# Designing a minibinder for a MerR family regulatory protein

The target is a MerR family regulatory protein from Tetragenococcus.

Target sequence: MTTSLKDLLLSDDLLVGISELSKMSGTSARQLRYWEKKGIITSVTKKEPSAPRSYRLLTVIKVELLQRFLTEGYTLKTSNEKAEMFLKKVSRIRKVFAKTIQDVEVVNDRYTVFTIGAFEPKDEVMVIIYDDLKEKLSYQLFTKQTSIDYQQLISKIEQ

Starting minibinder: SRRRRRRKFMKRAEKLIADLIKLVERKLKKKGIDKKTIKRIIKILTLFLDIIFSLMYEMDSDD

In silico complex, binder last:
């Protein structure tokens, strides 16, 4: 079973409680409740009225943006507007990631290998290899049906 | 200075990303998702978060 990044970020199983969000962000629970009351952040609908508040993972990103902009001297209203503009970019990037990145692997504690695709019209997959030691990129193209052995691929590059 | 504040914020963001990744890993293990799939999800999520926070910090470099 493959879980997409979009599904992960929106999953009810990956919710962050108000106490966890507060500790992670350094934003008091009182401040978080205030921002929710003002409509700046949104908690997930509770199953029971007494259940603690919980938030999606993207709300963690928004809380960090709000803290940054407030620290820079913007009003809460302006900070929220700026954060929402940035989150629109995040949403687009997330969609592209979910549709394009098929795999990421670290080989020999040195190479970071990205598998992206498939690309029209030939349904090709691109394997991008970043050599963390030399700080260099390379790539190879494969057909979608090709089984890719990353260790074997890296061994050939090292020859 | 603003550059020092940005560097401090970036260090804090790195810790936040690490904490969030640990939380996600724990929840995925609890759901019974296999170790190999969890590793893949974590790597992709880490990459995504690194890019997002890098873009966030680049917003103010010149404007």
């Amino acid at each position: 079973m493959t879980t997409s990044l979009k599904d992960l970020l929106l999953s009810d199983d990956l919710l962050v409680g108000i106490s966890e969000l507060s500790k992670m962000s350094g934003t008091s629970a009182r401040q978080l409740r205030y921002w929710e009351k003002k409509g700046i952040i949104t908690s997930v609908t509770k199953k029971e009225p007494s259940a603690p508040r919980s938030y999606r993972l993207l709300t963690v990103i928004k809380v960090e943006l709000l803290q940054r902009f407030l620290t820079e001297g913007y009003t809460l209203k302006t900070s929220n507007e700026k954060a929402e503009m940035f989150l629109k970019k995040v949403s687009r990037i997330r969609k592209v990631f979910a549709k394009t990145i098929q795999d990421v692997e670290v080989v020999n504690d040195r190479y970071t290998v990205f598998t992206i695709g498939a690309f029209e019209p030939k349904d090709e997959v691109m394997v991008i290899i970043y050599d963390d030691l030399k700080e260099k990129l390379s790539y190879q193209l494969f057909t979608k049906q090709t089984s890719i052995d990353y260790q074997q691929l890296i061994s050939k590059i090292e020859q | 200075s603003r550059r020092r504040r940005r560097r401090k914020f970036m260090k804090r963001a790195e810790k936040l990303i690490a904490d969030l990744i640990k939380l996600v890993e724990r929840k995925l293990k609890k759901k019974g998702i296999d170790k190999k799939t969890i590793k893949r999800i974590i790597k992709i999520l880490t990459l995504f978060l690194d890019i997002i926070f890098s873009l966030m910090y680049e917003m103010d470099s010149d404007d």

All structures and outcomes here are computed, and none is measured in an experiment.

## Phe9Met and Leu55His

What happens when the starting binder takes Phe9Met and Leu55His?

Predicted binding is unchanged. Met9 takes over the contact with target Arg68, and His55 lies against target Phe86 as leucine did. Keeping the same partners may explain the tie. The starting design stays.

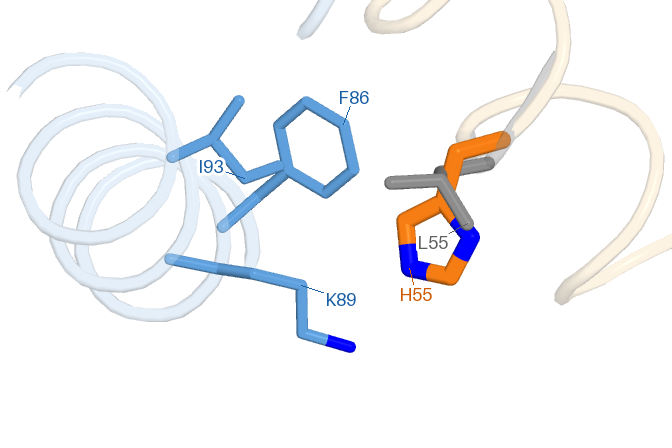
Leu55His near target Phe86, Lys89 and Ile93, with the old side chain gray, the new one orange and target residues blue. Only one of the repeated predictions is pictured each time, with dashes for its possible hydrogen bonds; the text goes by what most predictions agree on, which may be fewer bonds.

## Lys27Phe and Ile52Val

How does the binder fare with Lys27Phe and Ile52Val?

The pair is predicted to be neutral and is not kept. Phe27 rests on target Asp13 and Leu14 but cannot make lysine's hydrogen bond to the target's Leu15 backbone. Val52, though smaller than isoleucine, still reaches target Phe86 and Val90.

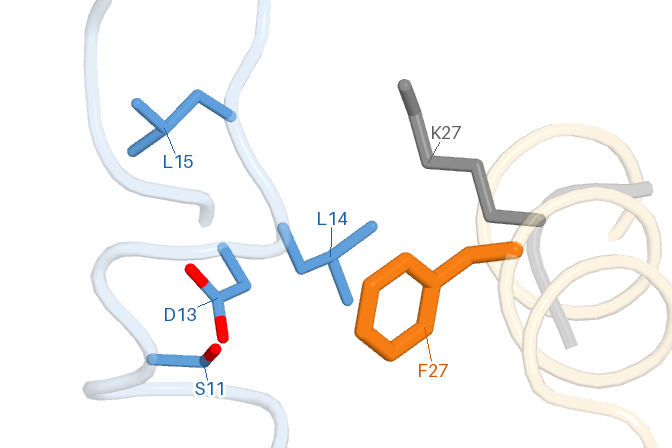
Lys27Phe beside target Asp13, Leu14 and Leu15.

## Arg40His and Leu47Ile

What do Arg40His and Leu47Ile do in the binder's second helix?

Predicted affinity holds steady. His40 gives up a salt bridge to target Asp103 and touches target Met1 instead. Ile47 keeps target Phe114 but loses Phe97. Neither lost contact appears essential here, and the starting design remains the best so far.

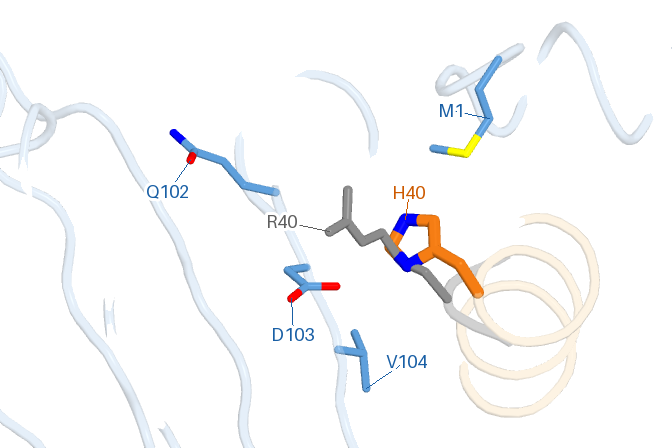
Arg40His with target Met1 and Asp103.

## Leu45Tyr and Met56Phe

What follows from the aromatic mutations Leu45Tyr and Met56Phe?

Predicted binding is about the same, so neither is adopted. Tyr45 meets target Leu14, where leucine only grazed target Leu5, Leu8 and Leu9. Phe56 retains target Leu65 and Phe86, but the packing and backbone hydrogen bond with target Arg68 disappear. Gains and losses may cancel.

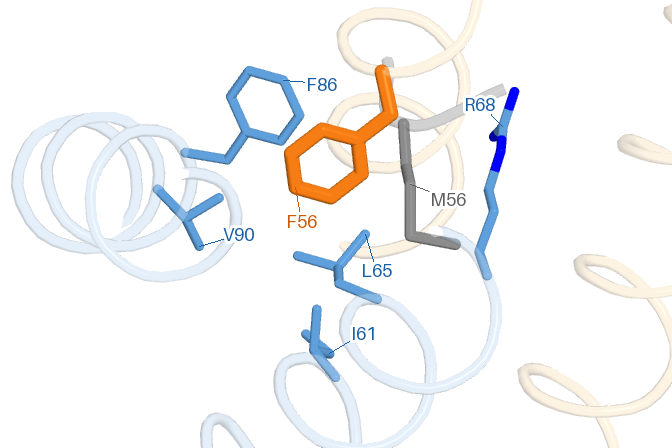
Met56Phe among target Leu65, Arg68 and Phe86.

## Ile41Thr and Ile52Val

What is the effect of Ile41Thr together with Ile52Val?

Predicted binding is stronger, making this the best design so far. Thr41 preserves the contact with target Leu8, while Val52 adds target Ile61 to Phe86 and Val90. Valine may fit this hydrophobic patch better, but it brought no gain alongside Lys27Phe, so it cannot take sole credit.

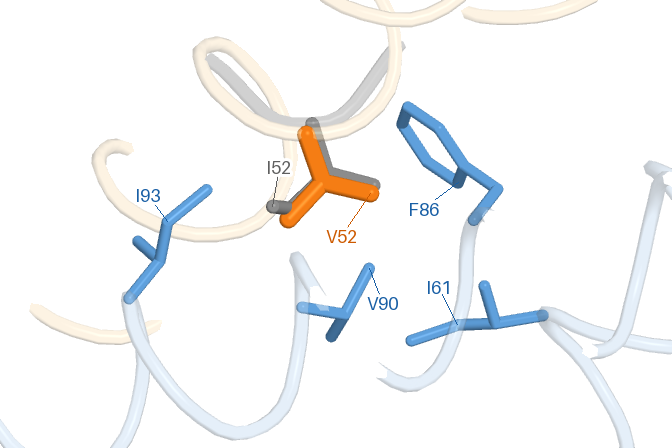
Ile52Val among target Ile61, Phe86 and Val90.

## Lys27Gln and Asp60Phe

How do Lys27Gln and Asp60Phe affect that design?

Predicted affinity increases, and both mutations are carried forward. Gln27 keeps the hydrogen bond to the target's Leu15 backbone, though not the contact with Leu14. At the end of the second helix, Asp60 formed a salt bridge with target Arg68 but sat near the like charge of target Glu72. Phe60 lies against both and against target Phe69. Trading mixed electrostatics for a broad nonpolar contact plausibly contributes.

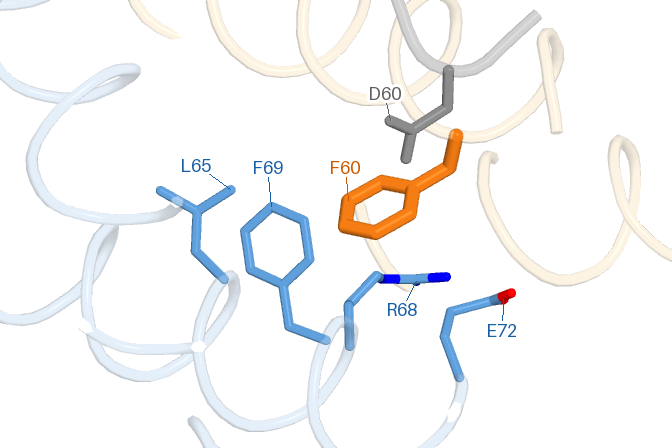
Asp60Phe beside target Arg68, Phe69 and Glu72.

## Leu20Ile and Arg40Lys

What comes of the conservative mutations Leu20Ile and Arg40Lys?

Predicted binding is improved, and this becomes the best design so far. Position 20 shifts from target Met24 and Leu57 to Val60. Lys40 maintains the salt bridge with target Asp103 while leaving target Leu5. Elsewhere, binder Arg12 gains a hydrogen bond to the target's Met24 backbone and binder Gln27 meets target Leu14, suggesting that the first helix settles differently.

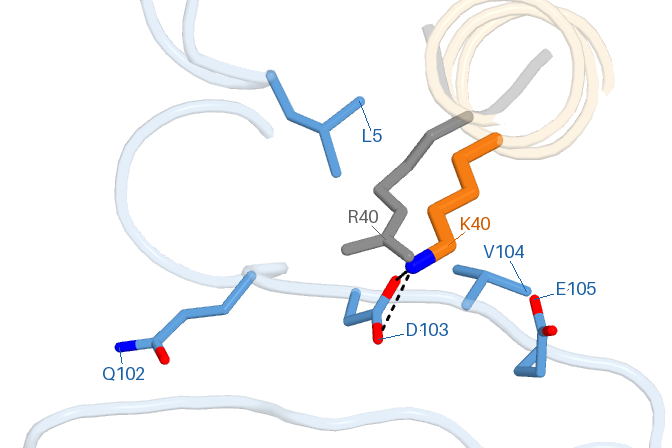
Arg40Lys near target Leu5 and Asp103.

## Lys31Met and Phe53Tyr

Where do Lys31Met and Phe53Tyr take the binder?

Predicted binding is weaker, and the pair is dropped. Uncharged Met31 forfeits the salt bridge with target Asp13 and only brushes target Leu14. Tyr53, like the phenylalanine before it, makes marginal contact near target Glu64. The lost charge pair may matter, as may the loss of binder Arg12's hydrogen bond.

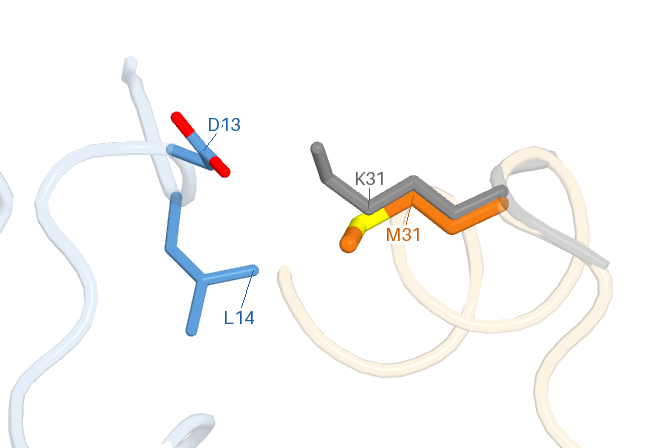
Lys31Met beside target Asp13 and Leu14.

## Leu16Phe and Leu23Asp

How does the first helix respond to Leu16Phe and Leu23Asp?

These mutations are expected to reduce affinity and are not kept. Phe16 retains target Met24, Val60 and Glu64 and adds Ser25. Asp23 loses most of leucine's contact with target Val16 and Glu20. A carboxylate probably suits neither that hydrophobic neighbor nor the acidic one, although the larger ring at 16 could share the blame.

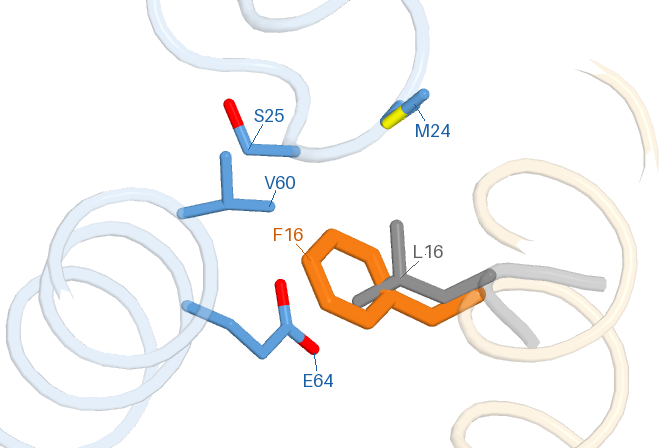
Leu16Phe among target Met24, Ser25, Val60 and Glu64.

## Ile44Val and Leu55Tyr

What results from combining Ile44Val with Leu55Tyr?

Predicted binding is unchanged, and the best design so far stands. Val44 occupies the same hydrophobic site as isoleucine, lined by target Leu5, Leu9, Ile101 and Val104. Tyr55 stays against target Phe86. Both sites seem to tolerate some change in size.

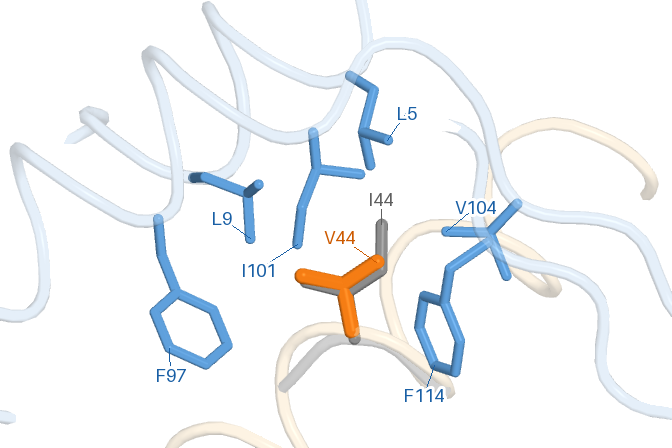
Ile44Val among target Leu5, Leu9, Ile101 and Val104.

## Gln27Arg and Leu55Met

What happens with Gln27Arg and Leu55Met?

Predicted affinity decreases, so both are set aside. Arg27 keeps glutamine's contacts and adds a salt bridge with target Glu20, while Met55 extends beyond target Phe86 to Lys89 and Ile93. These gains do not explain the result. Elsewhere, binder Ile33 loses target Thr3 and binder Phe60 loses target Leu65.

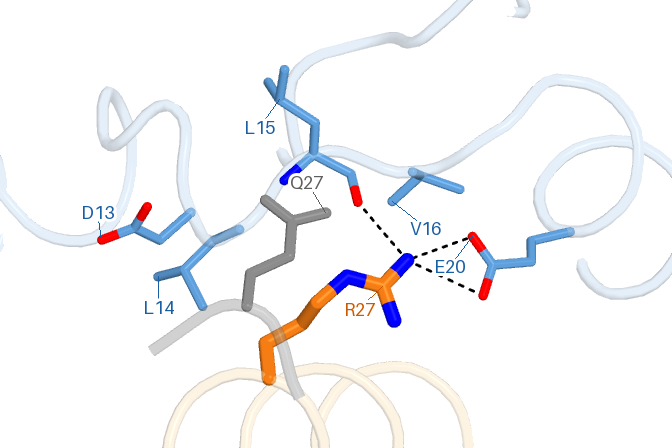
Gln27Arg near target Leu14, Leu15 and Glu20.

## Leu23Tyr and Arg26Val

How do Leu23Tyr and Arg26Val compare with the best design so far?

The pair is predicted to be deleterious and is discarded. Tyr23 retains target Val16 and Glu20, reaches Met24 and hydrogen bonds to the target's Leu15 backbone. Val26, however, loses arginine's salt bridge with target Glu20 and finds no lasting partner. Binder Lys31's bridge to target Asp13 also goes, so lost charge pairing may outweigh the added packing.

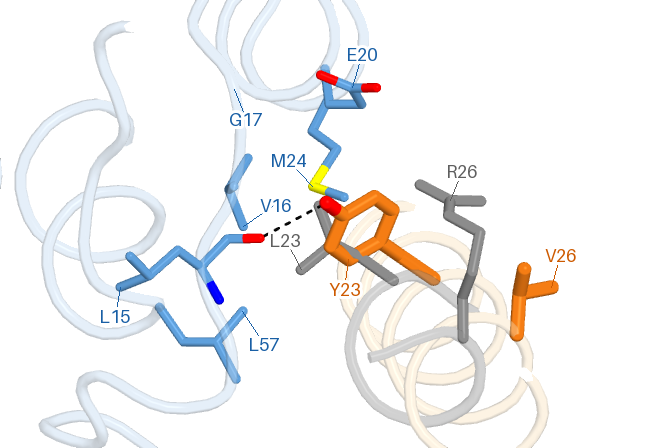
Leu23Tyr and Arg26Val near target Leu15, Val16, Glu20 and Met24.

## Gln27Asp and Ile44Thr

What do the mutations Gln27Asp and Ile44Thr bring?

Predicted binding is much weaker, and neither is retained. Asp27 loses both target Leu14 and the hydrogen bond to Leu15, as its carboxylate cannot donate to a backbone carbonyl. Thr44 keeps target Leu9 and meets Phe97 but loses Leu5, Ile101 and Val104. Similarly sized valine was tolerated, which suggests that this site disfavors a hydroxyl, though Asp27 may account for much of the drop.

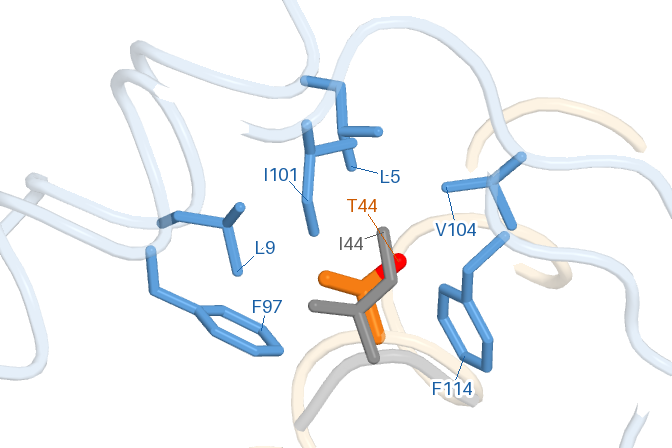
Ile44Thr among target Leu5, Leu9, Phe97, Ile101 and Val104.

## Gln27Met and Leu28Glu

What is the outcome of the adjacent mutations Gln27Met and Leu28Glu?

Predicted binding is reduced, so neither goes forward. Met27 touches target Asp13 and Leu14 without glutamine's hydrogen bond, and Glu28 loses leucine's light contact with target Leu8 and Leu14. The design with Phe27 lost that bond at no net cost, so placing an acid near these leucines may be part of the problem.

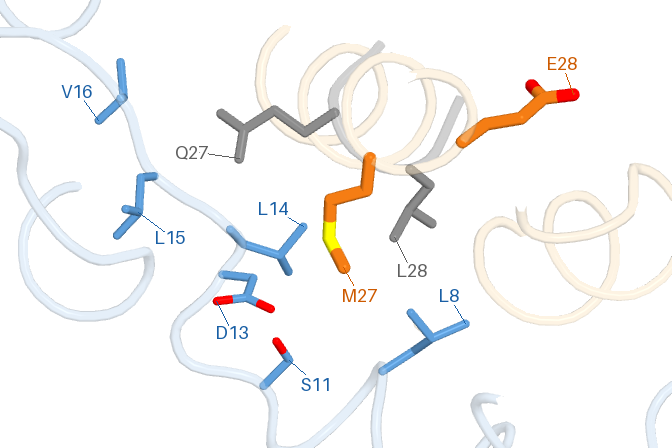
Gln27Met and Leu28Glu near target Leu8, Asp13, Leu14 and Leu15.

## Leu16Val and Leu55Ile

How do the beta-branched mutations Leu16Val and Leu55Ile fare?

Predicted affinity decreases sharply, and the best design so far stays. Shorter Val16 retains target Glu64 but no longer reaches Met24 or Val60, while Ile55 still meets target Phe86. Lost hydrophobic packing at 16 is a likely contributor. Beta-branched residues also favor helices less than leucine does.

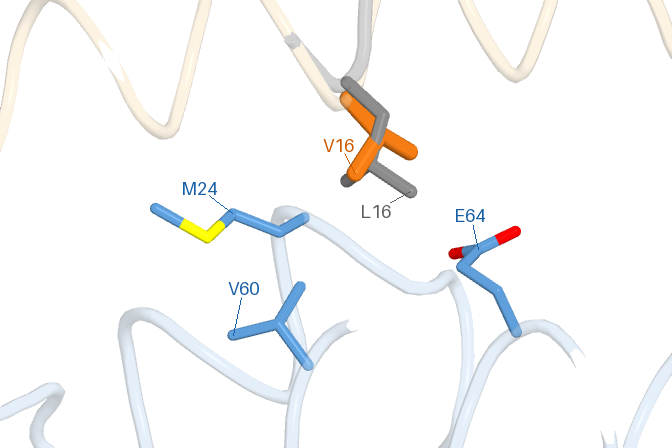
Leu16Val with target Met24, Val60 and Glu64.

## Lys43Phe and Ser61Asn

What changes with Lys43Phe and Ser61Asn?

The pair is expected to enhance affinity and gives the new best design so far. Lys43 touched target Val106, whereas Phe43 spreads over Val104, Thr112 and Phe114 on the target's strands, a largely nonpolar surface well suited to a ring. Position 61, in the binder's tail, has no persistent contact before or after, so Phe43 is the likelier source of the gain.

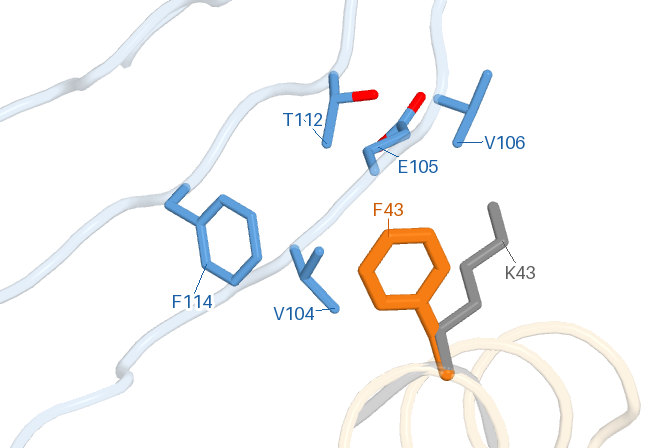
Lys43Phe against target Val104, Val106, Thr112 and Phe114.

## Asp19Ile and Leu47Trp

What do the hydrophobic mutations Asp19Ile and Leu47Trp do?

Predicted binding is weaker, and both are left behind. Ile19 touches target Met24 as aspartate did, and Trp47 adds target Ile101 to Phe97 and Phe114. The contacts offer no clear explanation, though tryptophan may crowd a site that accepts leucine or isoleucine.

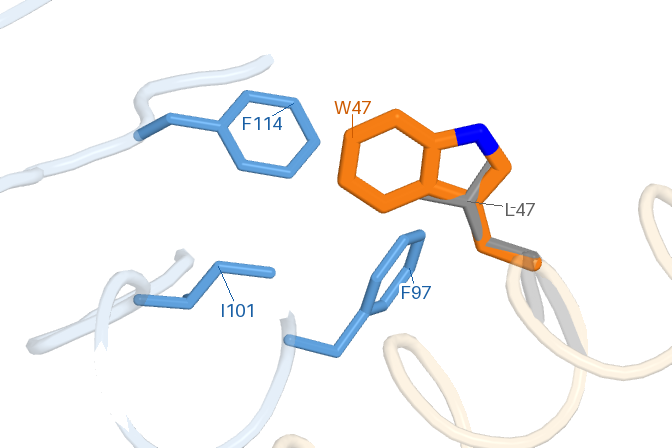
Leu47Trp among target Phe97, Ile101 and Phe114.

## Phe43Leu and Phe53Arg

How does the binder respond to Phe43Leu and Phe53Arg?

Predicted binding is greatly reduced, so the pair is not adopted. Leu43 keeps target Val104 but loses Thr112 and Phe114. Arg53 loses the contact that phenylalanine now makes with target Ile61 and finds no stable replacement. Each removes a ring from a nonpolar surface, and their shares of the loss cannot be separated.

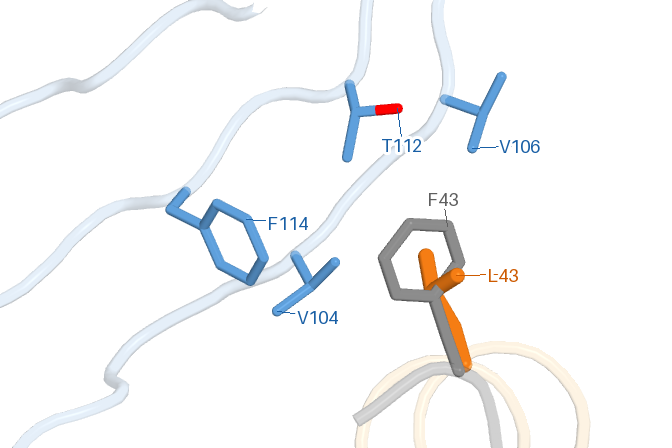
Phe43Leu near target Val104, Thr112 and Phe114.

## The best design overall

The best design carries Leu20Ile, Lys27Gln, Arg40Lys, Ile41Thr, Lys43Phe, Ile52Val, Asp60Phe and Ser61Asn. Its predicted binding is much stronger than that of the starting binder, and its interface is modelled with confidence.

Final sequence: SRRRRRRKFMKRAEKLIADIIKLVERQLKKKGIDKKTIKKTIFILTLFLDIVFSLMYEMFNDD

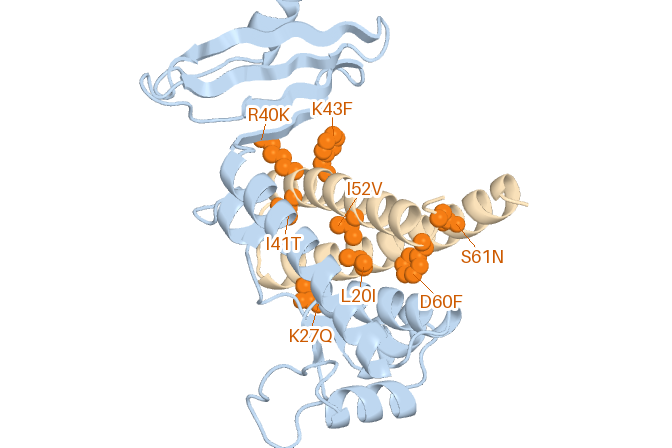
The final complex, with the target pale blue, the binder pale orange and side chains that differ from the start as orange spheres.

## What this target wants from a binder

Because mutations come in pairs, preferences at single positions are inferences. The predictions favor a hydrophobic face along the binder's second helix. Phe43 covers target Val104, Thr112 and Phe114, and isoleucine or valine at 44 fills the site by target Leu5 and Ile101. Binder Leu47, Phe48 and Ile51 surround target Phe97, while Val52, Leu55, Met56 and Met59 gather around target Phe86. Phe53 meets target Ile61, and Phe60 covers target Arg68 and Phe69.

On the first helix, the predictions favor leucine at 16 and 23 and isoleucine at 20, facing target Val16, Met24 and Val60. Neutral Gln27 donates a hydrogen bond to the target's Leu15 backbone. Basic binder residues Arg12, Arg26, Lys31 and Lys40 pair with target Glu64, Glu20, Asp13 and Asp103, respectively.

The predictions argue against acids at binder positions 23, 27 and 28, a polar residue at 44, changes of size at 16, tryptophan at 47, and replacing the phenylalanines at 43 and 53. They favor side chains matched to each site's shape and polarity, since extra contacts alone do not reliably improve predicted binding.